# Nanobody edits against a Pseudomonas acyl carrier protein

The target is an acyl carrier protein from Pseudomonas.

Target sequence: MRSRLYIAFQLQWILASFLEQSLHRIQPNVTLDELGADSFDVVELQAIVEETFSISIPRQIRTYTTFADLVELVCSLLPPR

Starting nanobody, numbered sequentially rather than by an antibody scheme: QVQLVESGGGLVQPGGSLRLSCVASGFTSSSYFSNWFRQAPGKEREFVAGVTSSGSSTYYADSVKGRFTVSRDDAKNTVYLQMNSLKPEDTGVYYCKRFDIVRIRLLWGQGTQVTVSS

Co-folded model of the target and the binder:
């Protein structure tokens, strides 16, 4: 079982690495487009997150999705322990 | 110490073909997403083609669909870009990019020059 904090840390590393940003830029209210993501980046990022966490995200995430939104989304899709 | 190296670029006439290779040294995982990008002088780098971790899904920019094919050979740690029916507007430096899902690491190659000219 991965805690919310651990999931948030993993997502932070994924965003920073994929979007070539410093970890400190990945704050709760930052949007993906503020981190430099375009619509293609968001499609690929969704596939990366889905494969990393073995989840299926039911709706496409958007460039205006925040880091906090993404953490909450991933947490909601992981099985309970 | 993981590096991506592109090769296979060169000078080719319009309508010709080239196959680019992107070889990863020290890469032992098949869990990565890979893309090709290109950059013409004075222009921003643009997406060309991509392949998912499984290799079953490929994606192409509209400008190259039907002409370019991306593929991977995990035994050789290599991703290929087969470029057919080349046009002068395909001229540029071609870069491979990989995102390693296991290590959570983005890698870029240094690029290989493709020139399509009479």
């Amino acid at each position: 079982m991965r805690s919310r904090l651990y999931i948030a840390f993993q997502l932070q590393w994924i965003l920073a690495s994929f979007l070539e940003q410093s970890l400190h830029r990945i704050q709760p209210n930052v949007t993906l487009d503020e981190l430099g993501a375009d619509s293609f980046d968001v499609v690929e990022l969704q596939a990366i997150v889905e494969e990393t966490f073995s989840i299926s995200i039911p709706r496409q995430i958007r460039t205006y999705t925040t880091f906090a939104d993404l953490v909450e989304l991933v947490c909601s899709l992981l099985p309970p322990r | 110490q993981v590096q991506l190296v592109e090769s296979g670029g060169g000078l080719v006439q319009p309508g010709g073909s080239l196959r680019l290779s992107c070889v990863a040294s020290g890469f032992t995982s098949s869990s990565y997403f890979s893309n090709w990008f290109r950059q013409a002088p004075g222009k921003e780098r643009e997406f060309v083609a991509g392949v998912t971790s499984s290799g079953s899904s490929t994606y192409y920019a509209d400008s190259v669909k039907g002409r370019f094919t991306v593929s991977r050979d995990d035994a050789k740690n290599t991703v290929y870009l087969q470029m057919n029916s080349l046009k002068p507007e395909d001229t540029g430096v071609y870069y491979c990019k990989r995102f390693d899902i296991v290590r959570i690491r983005l890698l870029w190659g240094q690029g290989t020059q493709v020139t399509v000219s009479s």

All the structures and outcomes here are computed, and none has been measured at the bench.

1. The first mutant carries Ile101→Asn in the nanobody's CDR3, and it ranks worse than the starting design. Ile101 lies against the target's Glu51, whereas with Asn the binder has no reliable placement on the target. An amide might seem the more natural partner for glutamate, but glutamate also has a nonpolar stem, which the branched hydrocarbon of Ile may cover better. The starting design remains the current lead.

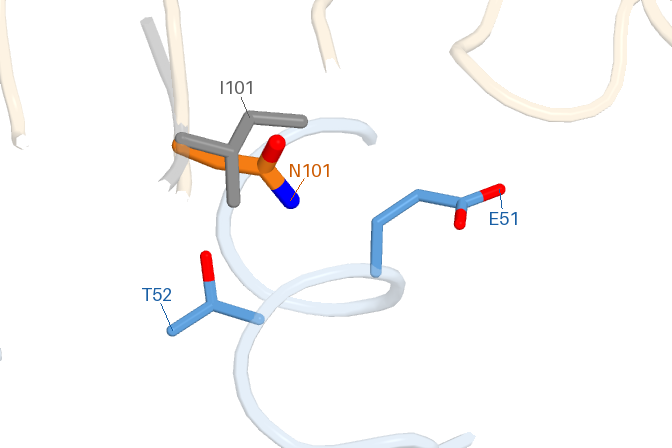
Ile101→Asn near target Glu51 and Thr52, with the old side chain gray, the new one orange and the target's residues blue. The close-ups each come from a single predicted structure, whose polar contacts are dashed; the description keeps to bonds found in a majority of the models.

2. Phe33→Lys in CDR1, together with Ile101→Tyr, is computed to be strongly unfavorable. Phe33 rests on target Glu44, Ala47 and Ile48, and Ile101 on Glu51; the mutant's binding mode is too uncertain to assign new contacts. Lys could in principle pair with Glu44, but it brings a charge to the nonpolar Ala47 and Ile48, while Tyr puts a broad ring in place of a compact side chain. Either edit could be responsible.

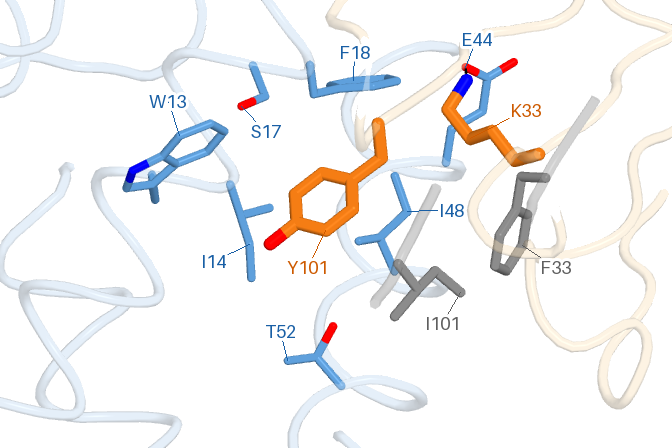
Phe33→Lys and Ile101→Tyr, with target residues including Glu44, Ile48 and Thr52.

3. With Ser53→Tyr in CDR2, computed binding goes down sharply. Ser53 makes a hydrogen bond to target Glu51, and with Tyr there the model cannot settle on a complex. Both residues have a hydroxyl, but Tyr holds it much farther from the backbone, so it probably cannot make the same bond, and its ring may crowd the site.

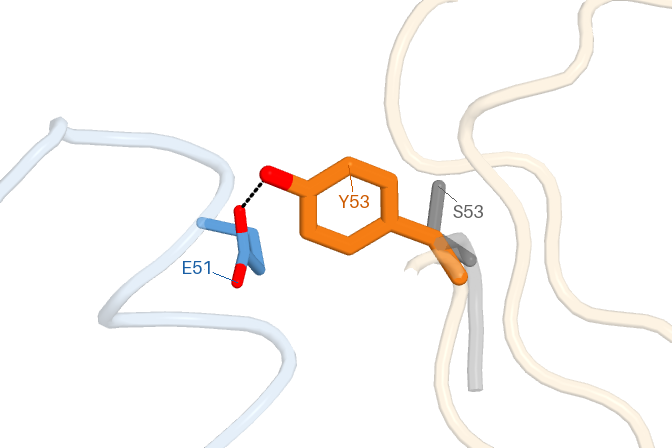
Ser53→Tyr beside target Glu51.

4. A mutant with Phe99→Gly and Leu106→Ile, both in CDR3, is predicted to bind far worse. In the current lead, Phe99 sits against target Ser17, Phe18 and Ile48, and Leu106 touches Glu20. No dependable arrangement emerges for the mutant. Gly removes the ring from a largely hydrophobic patch and makes the loop more flexible, which makes it the likelier culprit, though the shifted branch point of Ile106 may also matter.

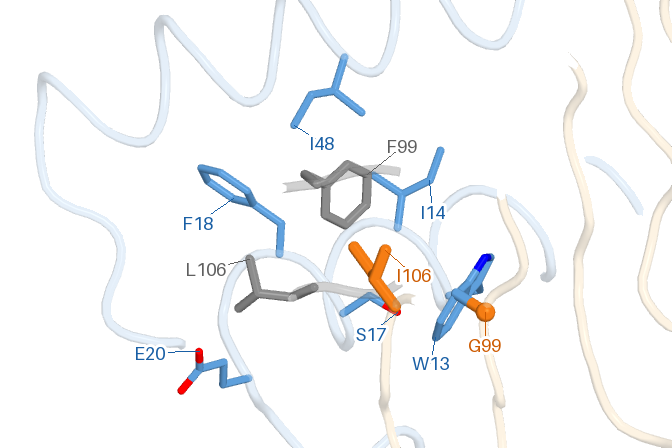
Phe99→Gly and Leu106→Ile, with target residues including Ser17, Phe18, Glu20 and Ile48.

5. Pairing Phe33→Leu with Ile101→Met is predicted to be very harmful. The old side chains meet the target helix that runs from Glu44 through Ala47 and Ile48 to Glu51, but the new ones cannot be placed with any certainty. Both edits keep the side chain nonpolar, so hydrophobicity alone is evidently not enough, and shape is the likely difference.

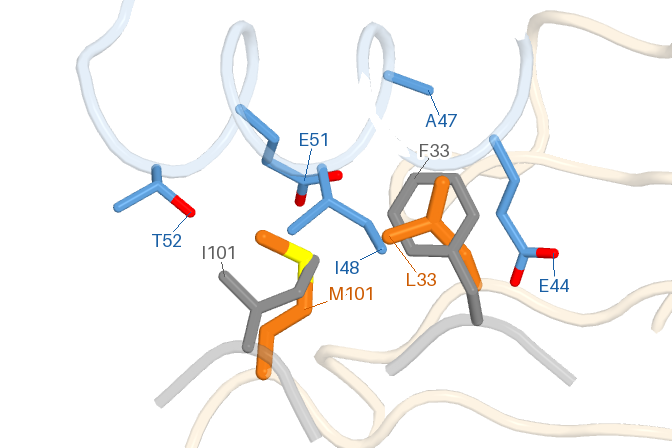
Phe33→Leu and Ile101→Met, with target Glu44, Ala47, Ile48, Glu51 and Thr52.

6. The combination of Phe99→Tyr and Ile101→Arg ranks far worse than the current lead. Phe99 contacts target Ser17, Phe18 and Ile48, Ile101 contacts Glu51, and replacing both leaves the docking unresolved. Tyr adds a hydroxyl that may be costly to bury among nonpolar groups. Arg offers Glu51 a complementary charge, but whatever that is worth, it does not rescue the pair.

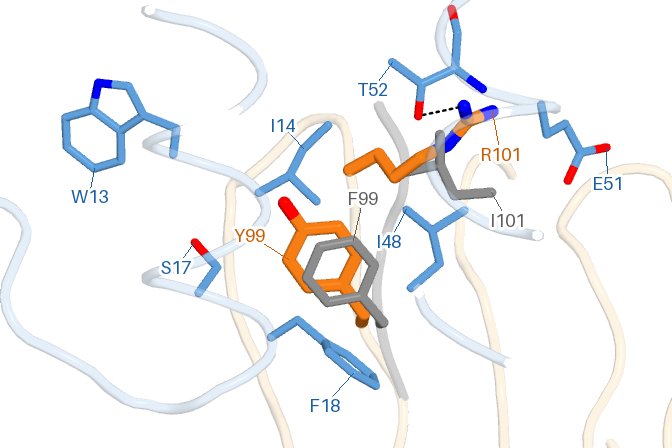
Phe99→Tyr and Ile101→Arg, with target residues including Ser17, Phe18, Ile48 and Glu51.

7. Phe33→Leu, now on its own, is computed to be unfavorable. Where Phe spans target Glu44, Ala47 and Ile48, Leu gives no well-defined complex, perhaps because it cannot reproduce the ring's fit in these surroundings. The loss is smaller than in mutant 5, which suggests that Ile101→Met added a cost of its own there.

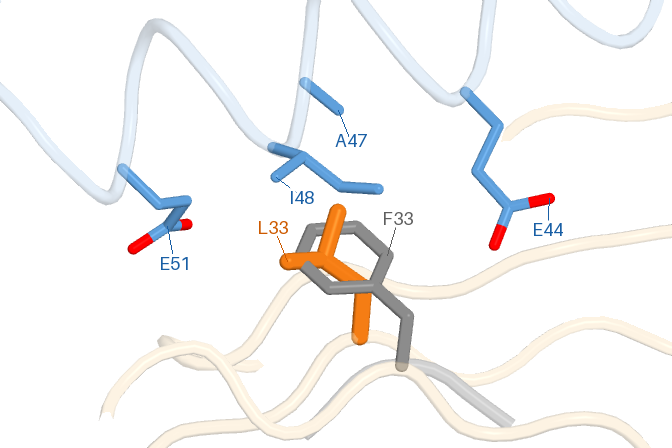
Phe33→Leu facing target Glu44, Ala47, Ile48 and Glu51.

8. Computed binding goes down with Ile104→Phe in CDR3. Ile104 nestles against target Trp13 and Ile14 while its backbone hydrogen-bonds to Ser17; the Phe mutant has no trustworthy placement. A ring beside Trp13 looks plausible, but the backbone bond holds this residue close to the target and may leave little room for a larger side chain.

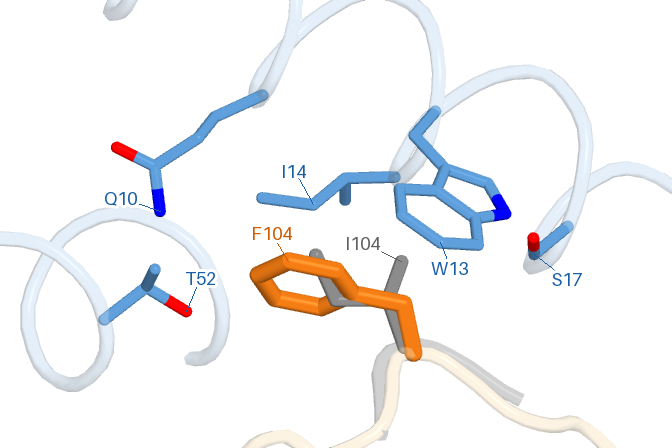
Ile104→Phe, with target residues including Trp13, Ile14 and Ser17.

9. At the same position, Ile104→Asn is predicted to bind worse than the current lead. Asn could in principle keep the backbone bond to target Ser17, but it is a poor partner for Trp13 and Ile14, and the binder's position again becomes uncertain. Taken with the Phe result, this suggests a site that prefers a side chain both nonpolar and compact.

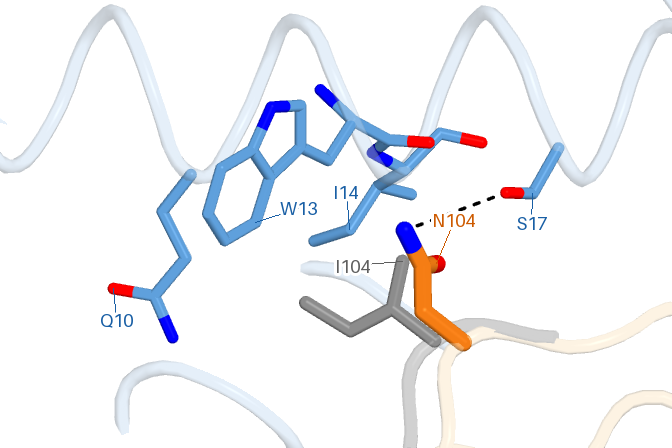
Ile104→Asn, with target Gln10, Trp13, Ile14 and Ser17.

10. Phe33→Trp is predicted to be strongly harmful. The Phe contacts with target Glu44, Ala47 and Ile48 give way to a complex too poorly defined to read. Trp is still aromatic, but its double ring is probably too bulky for the space between CDR1 and the target helix. The starting design is still the current lead.

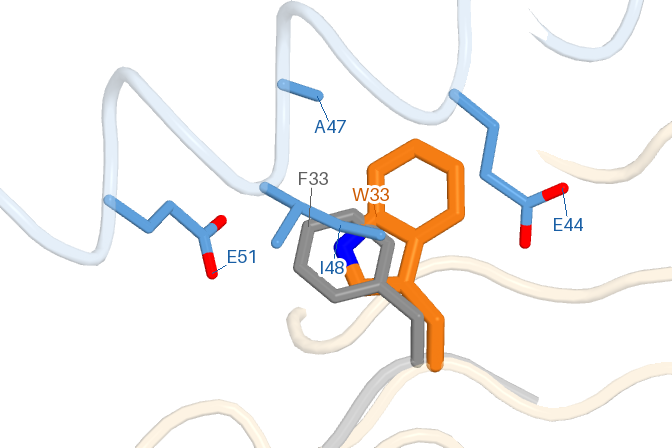
Phe33→Trp next to target Glu44, Ala47, Ile48 and Glu51.

11. Phe33→Val, combined with Thr52→Tyr in the binder's CDR2, ranks better. Val33 still touches target Glu44 and Ile48 but gives up Ala47. Binder Thr52 had no consistent contact, whereas Tyr52 reaches target Val43 and Ala47, a nonpolar surface well suited to a ring. Elsewhere, binder Ser31 gains a hydrogen bond to Glu51, Tyr59 comes against Phe40, and Lys97 forms a salt bridge with Glu44, while framework Trp108 loses its hydrogen bond to Glu20. The smaller Val may make room for Tyr, but neither edit is tested alone, so the credit belongs to the pair. This mutant becomes the current lead.

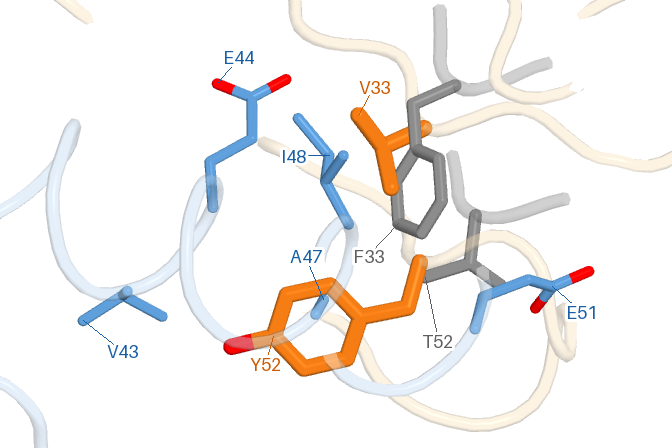
Phe33→Val and Thr52→Tyr, with target Val43, Glu44, Ala47, Ile48 and Glu51.

12. On that background, Leu106→Tyr is predicted to bind much worse. Leu106 lies against target Glu20, and with Tyr the model finds no convincing way to seat the binder. The hydroxyl might have been expected to bond to the glutamate, but the longer, more rigid side chain probably does not fit where Leu does.

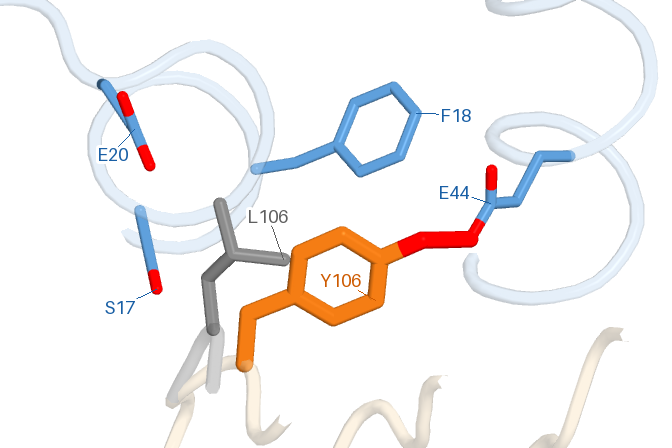
Leu106→Tyr, with target Ser17, Phe18, Glu20 and Glu44.

13. The double edit Phe99→Trp and Ile101→Leu is computed to be highly unfavorable. In the current lead, Phe99 meets target Ser17, Phe18 and Ile48, and Ile101 now touches the target's Ile48, Glu51 and Thr52. The mutant's own contacts cannot be established. Trp may overfill the space that Phe occupies, and Leu branches differently from Ile, but the two effects cannot be separated.

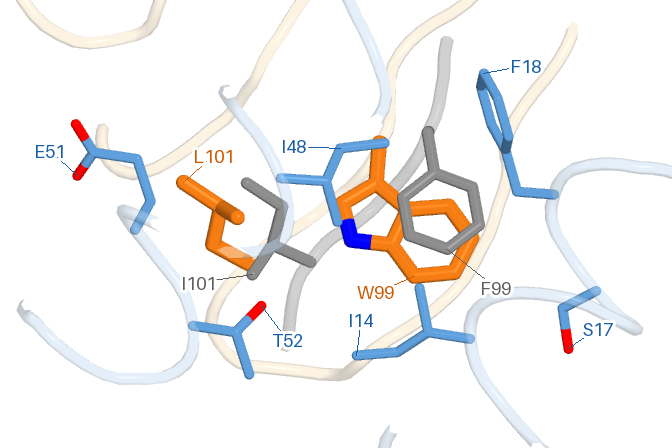
Phe99→Trp and Ile101→Leu, with target residues including Ser17, Phe18, Ile48, Glu51 and Thr52.

14. With Ser34→Pro in CDR1, computed binding goes up. Neither Ser nor Pro makes a lasting contact with the target, but their neighbors trade roles. Binder Tyr32 now hydrogen-bonds to target Glu44 and lies against Glu44 and Ile48, while Val33 lets go of both and Ser31 loses its bond to Glu51. Pro restricts the backbone, so it probably favors a loop shape that presents Tyr32, whose ring and hydroxyl suit this partly nonpolar, partly acidic surface. The edit is carried into the current lead.

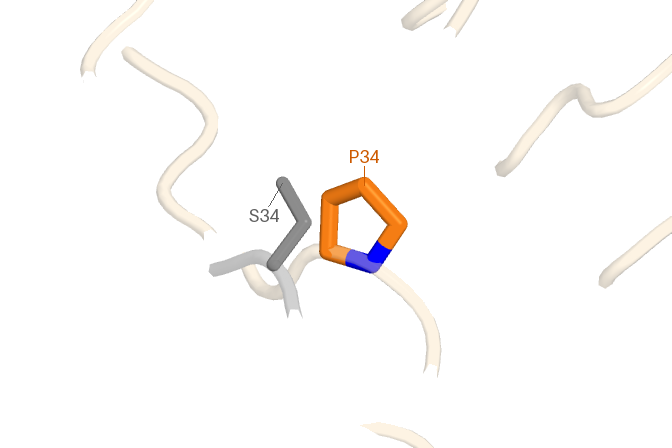
Ser34→Pro, with no target residue close enough to be drawn.

15. Lys97→Arg, at the base of CDR3, is predicted to be helpful. Lys and Arg both form a salt bridge with target Glu44, so the contacts alone do not explain the gain. One possibility is that the flat guanidinium group of Arg, with more hydrogen-bond donors, grips the carboxylate in a better geometry. Arg97 joins the current lead.

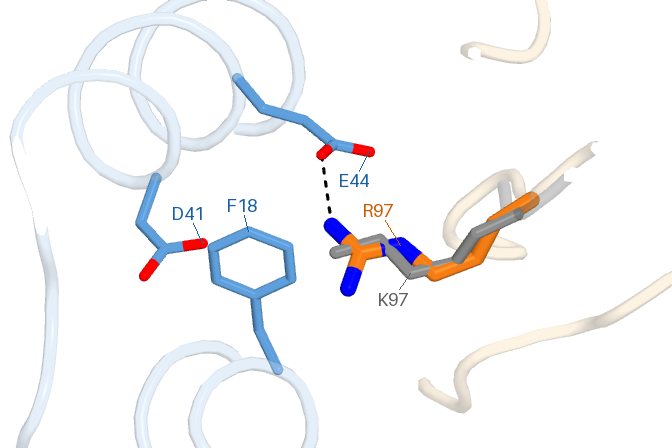
Lys97→Arg, with target Phe18, Asp41 and Glu44.

16. The Asn35→Ile mutant, edited in CDR1, ranks far worse. Asn35 hydrogen-bonds to target Glu44, whereas Ile only presses against it, and the salt bridge that binder Arg98 makes with Glu51 in the current lead is lost as well. A carboxylate enclosed by the binder needs polar partners to replace the water it gives up, so substituting hydrocarbon for one of them is probably costly.

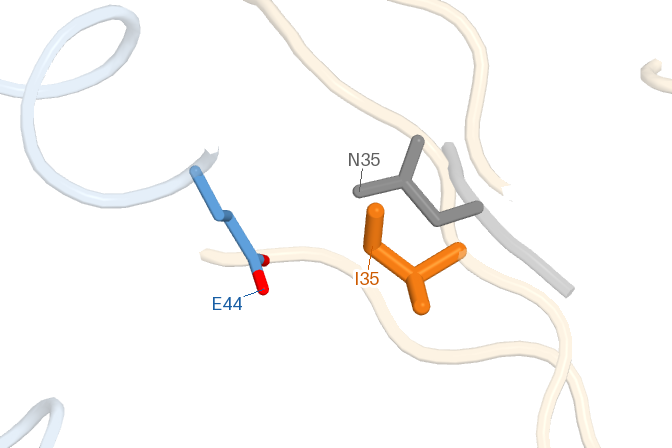
Asn35→Ile against target Glu44.

17. For Arg97→Tyr with Leu106→Val, computed binding goes down steeply. Arg97 supplies a salt bridge to target Glu44, and Leu106 by now touches both Phe18 and Glu20; the mutant has no secure orientation on the target. Tyr cannot balance the charge of Glu44, and Val may be too short to cover what Leu does. Either or both could account for the drop, and neither is kept.

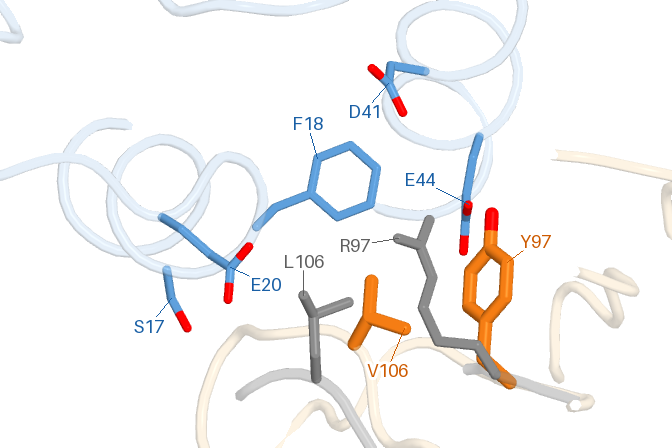
Arg97→Tyr and Leu106→Val laid onto the earlier design's pose, with target residues including Phe18, Glu20 and Glu44.

The best design overall is mutant 15, which carries Phe33→Val, Ser34→Pro, Thr52→Tyr and Lys97→Arg. It ranks far better than the starting nanobody, and its interface is predicted with confidence.

Final sequence: QVQLVESGGGLVQPGGSLRLSCVASGFTSSSYVPNWFRQAPGKEREFVAGVYSSGSSTYYADSVKGRFTVSRDDAKNTVYLQMNSLKPEDTGVYYCRRFDIVRIRLLWGQGTQVTVSS

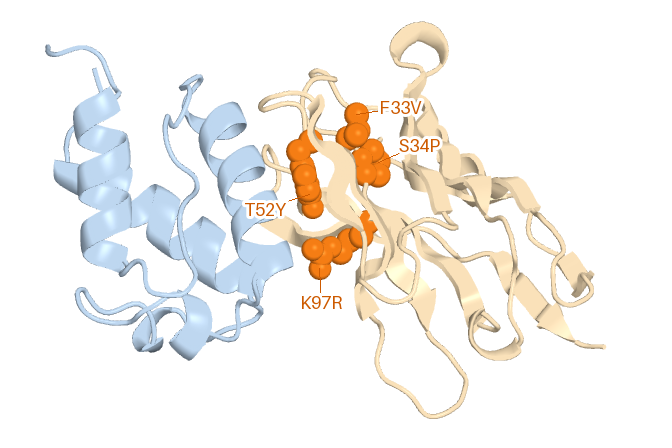
The whole final complex, with the target pale blue, the binder pale orange and the side chains that differ from the start as orange spheres.

The predictions favor a binder that surrounds target Glu44 with polar partners: hydrogen bonds from Tyr32 and Asn35, and a salt bridge from position 97, where Arg is preferred to Lys. Target Glu51 pairs with binder Arg98, and the small Ser at binder position 53 is preferred to Tyr. Binder Phe47, Tyr52 and Tyr59 lay aromatic rings over the target's Phe40 and Val43 patch. The favored CDR1 has Val33, introduced together with Tyr52, and Pro34, which appears to act through loop shape.

In CDR3, the predictions favor keeping the original nonpolar side chains. Phe99 covers target Ile14, Ser17, Phe18 and Ile48, and Ile101 rests on Glu51. Ile104 fits against Trp13 and Ile14 with its backbone bonded to Ser17, and Leu106 meets Phe18 and Glu20. Every mutant altering one of these ranks worse, although Phe99 is only ever changed alongside another residue. The things to avoid, on this computed evidence, are larger rings at binder positions 33, 53, 104 and 106, Asn in place of Ile101 or Ile104, and the loss of a polar partner for target Glu44.